Designing a minibinder against a DUF6036 domain-containing protein

A tyrosine near the start of the target chain offers a binder both an aromatic ring and a hydroxyl group. It belongs to a DUF6036 domain-containing protein from Betaproteobacteria, at a site that combines hydrophobic side chains with exposed loop backbone.

Target sequence: MFYLDLFRTLQEERVDYVVVGGLAINLHGVERATMDVDLVLAMDEGNLRRFLNAATRLQLKPTLPVPLEALCDAGQLDSWVREKHLIAFSLCSSSPNMPTVDIIVRPAVPFEAMHRNRIEKDIGGVSFRLASIEDLISLKTGTGRKQDASDIEALRVVARVTGKGI

Starting binder sequence: DELVLRYLAYLDALPRFVAWARRRAGPRSERDPPRLRPFRGPGGELNFRFDGLDDPEVDRLARRFARRLRRLIRRLRAAQ

The 80-residue binder meets this site with two helices and two strands. Every structure and every effect on binding described here comes from computation, not experiment. Each design makes substitutions in the reference, the best binder so far, beginning with the starting sequence.

What happens with Val18 to Thr, Phe48 to Met and Leu76 to Tyr? Predicted affinity falls sharply. In the reference, these first-helix, strand and second-helix residues touch the target's Asn97, Met35 and Leu27, respectively. The new design yields no reliable complex, so the cause is unclear.

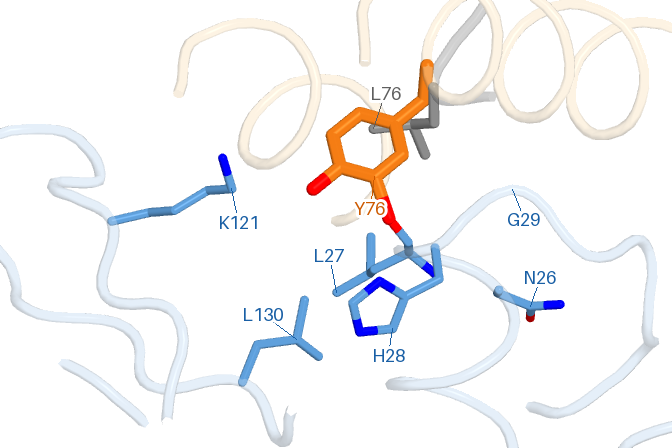
Leu76 to Tyr near target Asn26, Leu27 and His28, with the old side chain gray, the new one orange and target residues blue. Throughout, dashed lines are the polar contacts of just the one model drawn; the text counts only contacts that most of the models share.

How do Leu8 to Val, Val18 to Gln and Glu45 to Arg fare? The design ranks higher and becomes the reference. In the first helix, Val8 keeps the target's Tyr3 and trades Leu23 for Leu4, while Gln18 adds a hydrogen bond to the backbone of target Asn97. Strand position 45 only grazes target Glu31 either way. The new bond may help, though no substitution is tested alone.

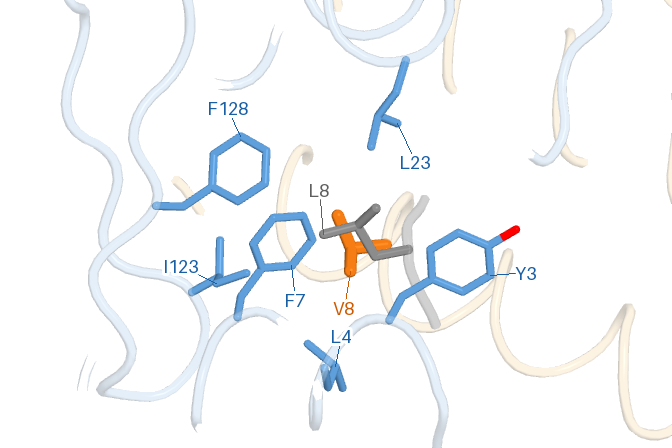
Leu8 to Val among target Tyr3, Leu4 and Leu23.

What about Leu11 to Gln, Asp12 to Glu and Pro15 to His, all in the first helix? This is expected to be a much weaker binder. In the reference, Leu11 rests on target Tyr3, Pro15 meets target Met98, and Asp12 hydrogen-bonds to the backbone of target Phe2, Tyr3 and Leu4. With no dependable model of the new complex, blame cannot be assigned.

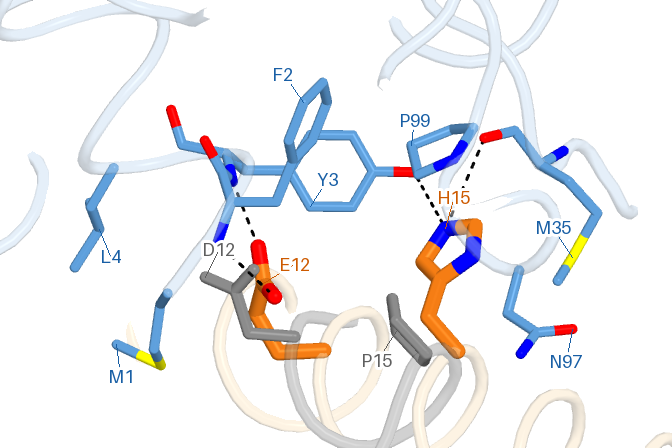
Asp12 to Glu and Pro15 to His near target Phe2, Tyr3 and Asn97.

And if Tyr7 to Phe accompanies Asp12 to Glu? The design ranks far lower, and its placement is uncertain. Phenylalanine lacks the hydroxyl with which Tyr7 bonds to target Asn26. Glutamate keeps aspartate's charge but reaches one carbon farther, which may spoil the fit to the target's backbone.

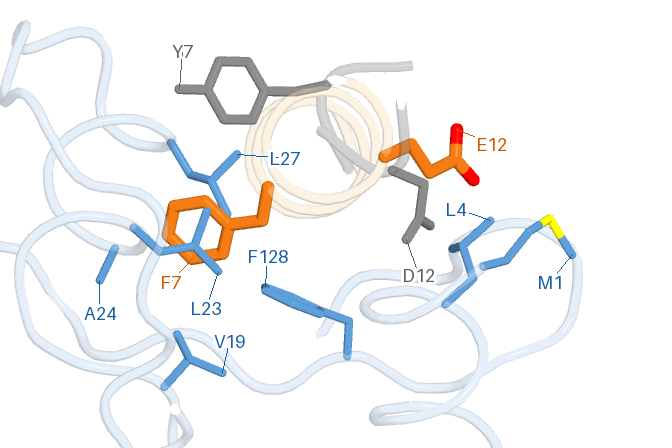
Tyr7 to Phe and Asp12 to Glu, laid onto the earlier design's pose, near target Met1, Leu23 and Leu27.

What comes of Tyr7 to Phe, Val8 to Phe and Arg67 to Ala? Predicted affinity is about unchanged, and the reference stays. The binder's Phe7 loses the bond to target Asn26, while Phe8 spreads across the target's Tyr3, Phe7, Leu23, Ile123 and Phe128. Position 67, in the second helix, has no lasting contact. Gain and loss may cancel, and the tolerance of phenylalanine at position 7 casts suspicion on Glu12 in the previous design.

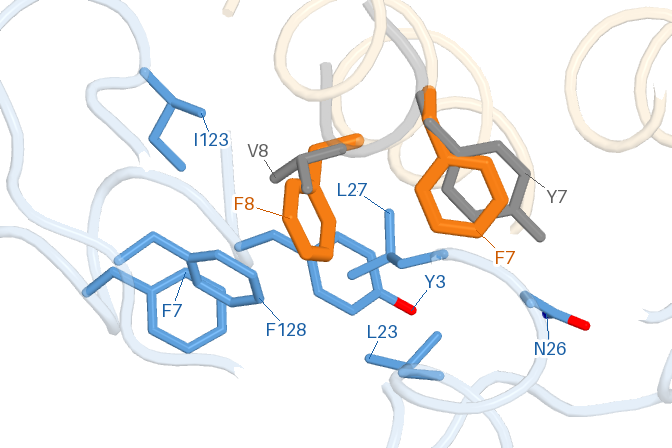
Val8 to Phe and Tyr7 to Phe beside target Tyr3, Leu23, Asn26 and Phe128.

At the binder's C-terminal end, what do Arg77 to Lys and Gln80 to Leu do? They are predicted to impair binding severely. Arg77 lies against target Gly29 and Val158, and Gln80 against target His28, Val158 and Thr162. Both replacements offer fewer hydrogen-bonding groups, but no trustworthy complex emerges to show whether that matters.

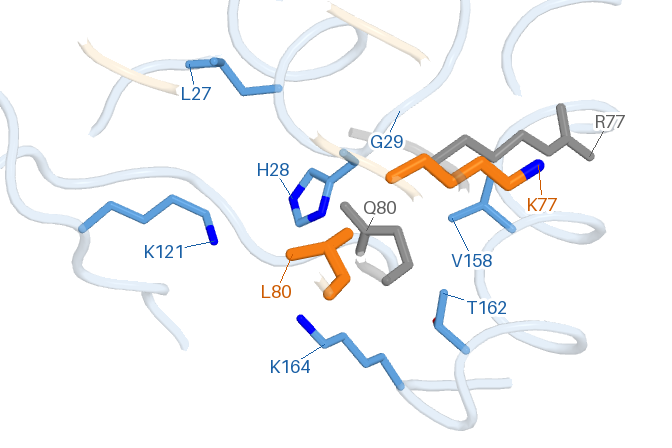
Gln80 to Leu and Arg77 to Lys near target His28, Gly29, Val158 and Thr162.

Where do Leu11 to Asn, Ala19 to Val and Pro38 to Asn lead? Predicted affinity drops steeply. The original residues touch target Tyr3, Asn97 and the Ala33 to Met35 loop, respectively. Asparagine may fit that loop less well than the strand's rigid proline, though the design's position on the target is unresolved.

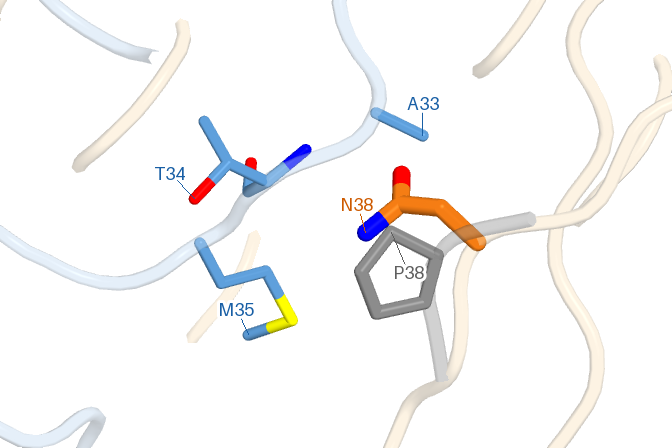
Pro38 to Asn, laid onto the earlier design's pose, beside target Ala33, Thr34 and Met35.

How does the binder take Leu11 to Ile, Gln18 to Tyr and Pro38 to Gly? It ranks lower. Ile11 still meets target Tyr3, and Tyr18 still bonds to target Asn97, though no longer to its backbone. Gly38, lacking a side chain, only brushes the target's Ala33 and loses Thr34 and Met35, a plausible cost.

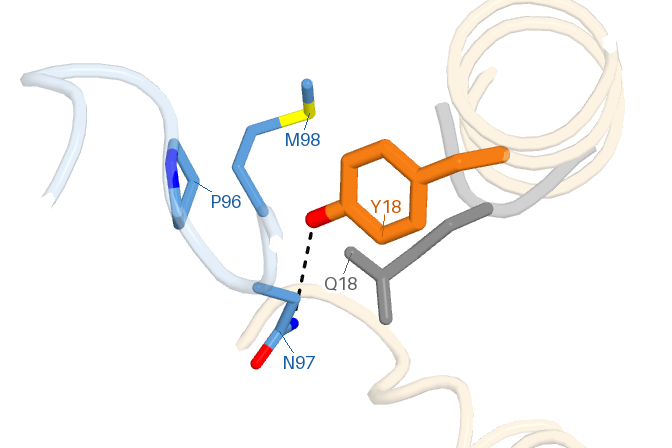
Gln18 to Tyr beside target Pro96, Asn97 and Met98.

What follows from Leu11 to Lys, Arg22 to Val and Gln80 to Tyr? The combination is predicted to be very harmful. Lys11 gains target Leu23 and a bond to the backbone of Thr34, and Tyr80 bonds to target His28. However, Val22 in the first helix forfeits arginine's bonds to target Pro96 and Asn97. That loss, or placing lysine's charge beside hydrophobic residues, may outweigh the gains.

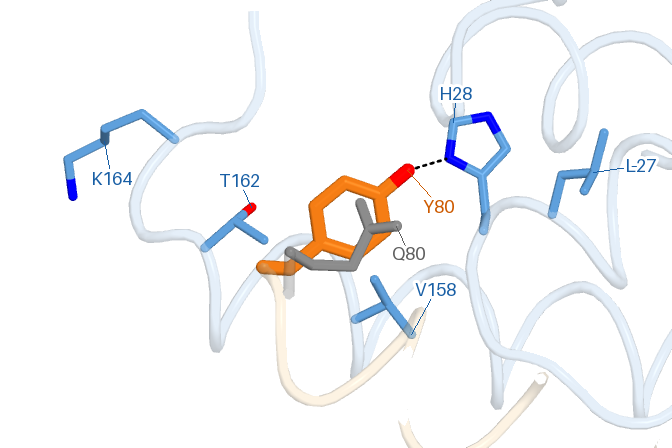
Gln80 to Tyr near target His28, Val158 and Thr162.

What is the effect of Arg22 to Gln, Ile73 to Ser and Arg77 to Tyr? A far weaker binder is expected, with no convincing bound arrangement. In the second helix, Ile73 covers the target's Asn26, Gly29, Val30 and Glu31, which small, polar serine probably cannot do. Both arginines also touch the target, so the cause may be shared.

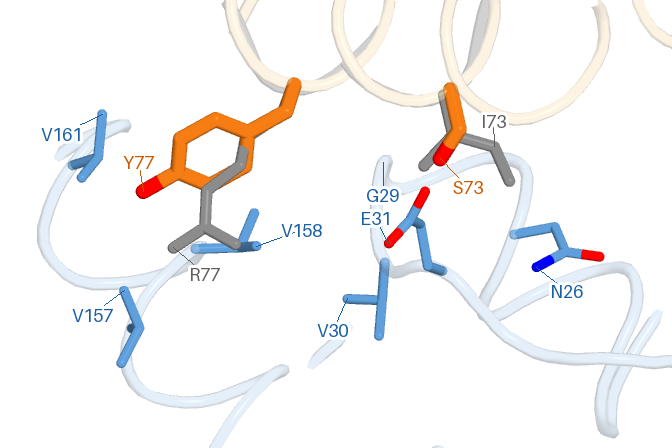
Arg77 to Tyr and Ile73 to Ser near target Asn26, Gly29, Val30 and Val158.

How about Val4 to Ser, Pro38 to Val and Phe48 to Trp? The design ranks much lower. Val4, early in the first helix, nestles among the target's Leu27, Lys121, Ile123 and Phe128, largely greasy surroundings for a serine. The strand substitutions could disturb contacts around target Met35, but the model is too uncertain to tell.

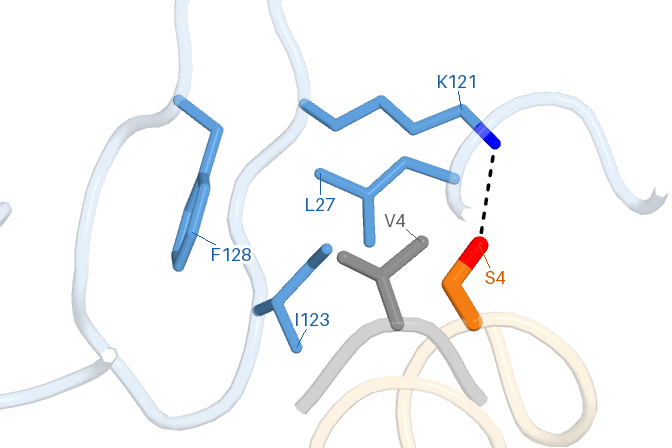
Val4 to Ser among target Leu27, Lys121, Ile123 and Phe128.

What results from Leu11 to Met with Leu76 to Tyr? Predicted affinity falls a long way. The two leucines contact target Tyr3 and Leu27, respectively, and the new complex cannot be placed reliably. Both designs carrying Tyr76 rank far lower, hinting that its ring is too bulky here.

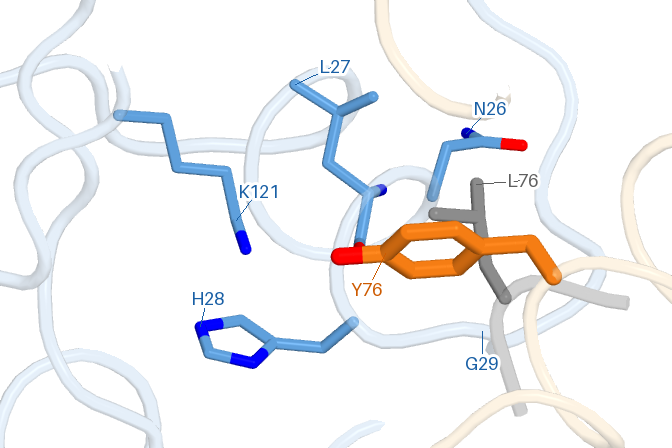
Leu76 to Tyr beside target Leu27, His28 and Gly29.

What do Val8 to Phe, Pro15 to His and Arg64 to Ala bring? They are predicted to improve binding, and all enter the reference. Phe8 again fills the hydrophobic patch between target Tyr3 and Phe128, this time with Tyr7 retained. His15 hydrogen-bonds to the target's Tyr3 and the backbone of Asn97, and touches Met35, Met98 and Pro99. Position 64, in the second helix, makes no stable contact, so the two rings probably supply the gain, even as Asp12 loses some backbone bonds.

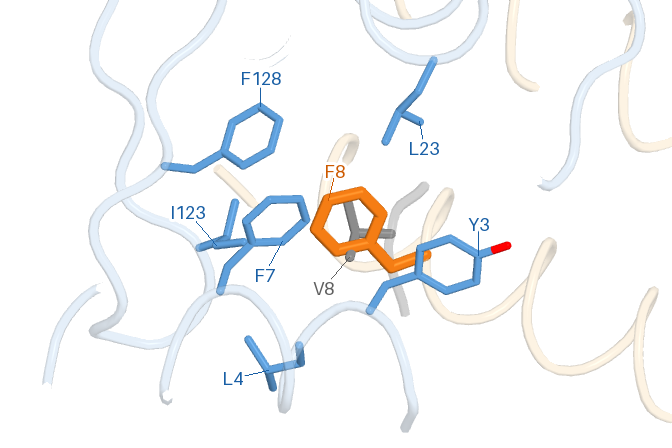
Val8 to Phe among target Tyr3, Phe7, Leu23, Ile123 and Phe128.

How do Leu11 to Gln and Arg67 to Ala play out? The design is expected to be a stronger binder and takes over as the reference. Gln11 keeps target Tyr3, adds Leu23 and bonds to the backbone of Thr34, while His15 gains a bond to the backbone of target Met35. Position 67 stays clear of the interface. Glutamine makes the contacts lysine made, and may suit them better because it is uncharged. The earlier design with Gln11 and His15 carried Glu12 and lacked Phe8, so context appears to matter.

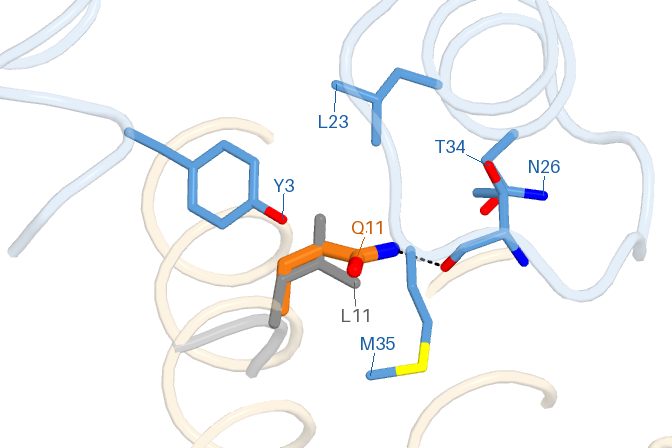
Leu11 to Gln beside target Tyr3, Leu23 and Thr34.

What happens with Tyr7 to Phe, Gln18 to Leu and Ala66 to Asn? Predicted affinity falls. Position 7 again gives up its bond to target Asn26, and Leu18 scarcely reaches target Met35, where Gln18 now rests. Position 66, in the second helix, has no steady partner, but Arg40 loses its salt bridge to target Glu31. Any of these losses could contribute.

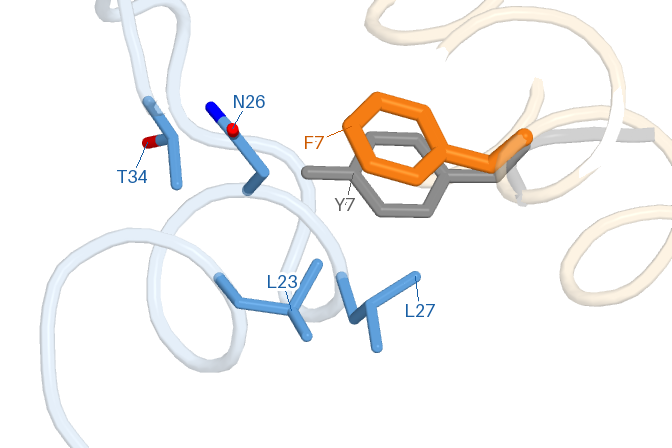
Tyr7 to Phe near target Leu23, Asn26 and Leu27.

And Leu5 to Ala with Leu76 to Pro? The pair is predicted to be harmful. Position 5, in the first helix, only skims target Ile123 before and after. Pro76 loses target Leu27, and neighboring Arg77 loses its bond to the backbone of target Gly29, perhaps because proline distorts the helix.

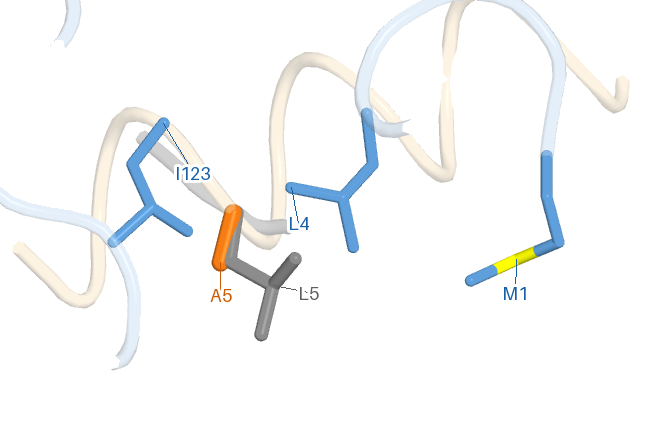
Leu5 to Ala near target Met1, Leu4 and Ile123.

What do Ala9 to Ile and Gln80 to Leu change? The design ranks lower. Either residue at position 9, in the first helix, hardly touches target Met1. Leu80 still meets target His28 and Thr162 but cannot keep glutamine's bond to the backbone of Leu27, and Asp12 loses its bond to the backbone of target Phe2. These missing bonds may explain the decline.

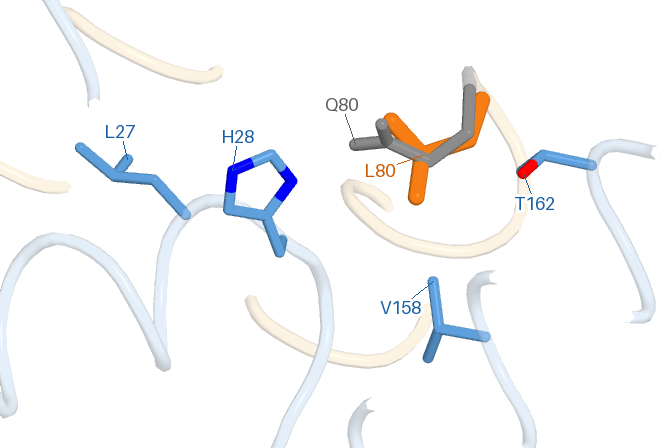
Gln80 to Leu near target Leu27, His28 and Thr162.

The best design overall carries Phe8, Gln11, His15, Gln18, Arg45, Ala64 and Ala67. It ranks far higher than the start, with a confidently predicted interface.

Final binder sequence: DELVLRYFAYQDALHRFQAWARRRAGPRSERDPPRLRPFRGPGGRLNFRFDGLDDPEVDRLARAFAARLRRLIRRLRAAQ

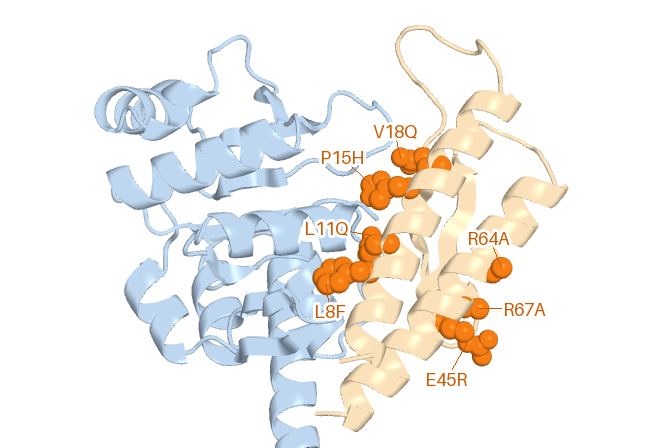
The whole final complex, with the target pale blue, the binder pale orange and side chains that differ from the start as orange spheres.

So what does this target want? The predictions favor a first helix that surrounds the target's Tyr3, with a large aromatic at binder position 8, a neutral glutamine at 11 that reaches loop backbone, a short aspartate at 12 and a hydrogen-bonding histidine at 15. Tyr7 and Gln18 complete that face. They also favor nonpolar Val4, Pro38, Phe48, Ile73 and Leu76 in the binder, with Arg77 and Gln80 bonding to the target's backbone.

Since the substitutions come in groups, the cautions are inferences. The predictions argue against lengthening Asp12, placing a charge at 11, shrinking Val4, Pro38 or Ile73, putting tyrosine or proline at 76, and replacing Arg22, Arg77 or Gln80.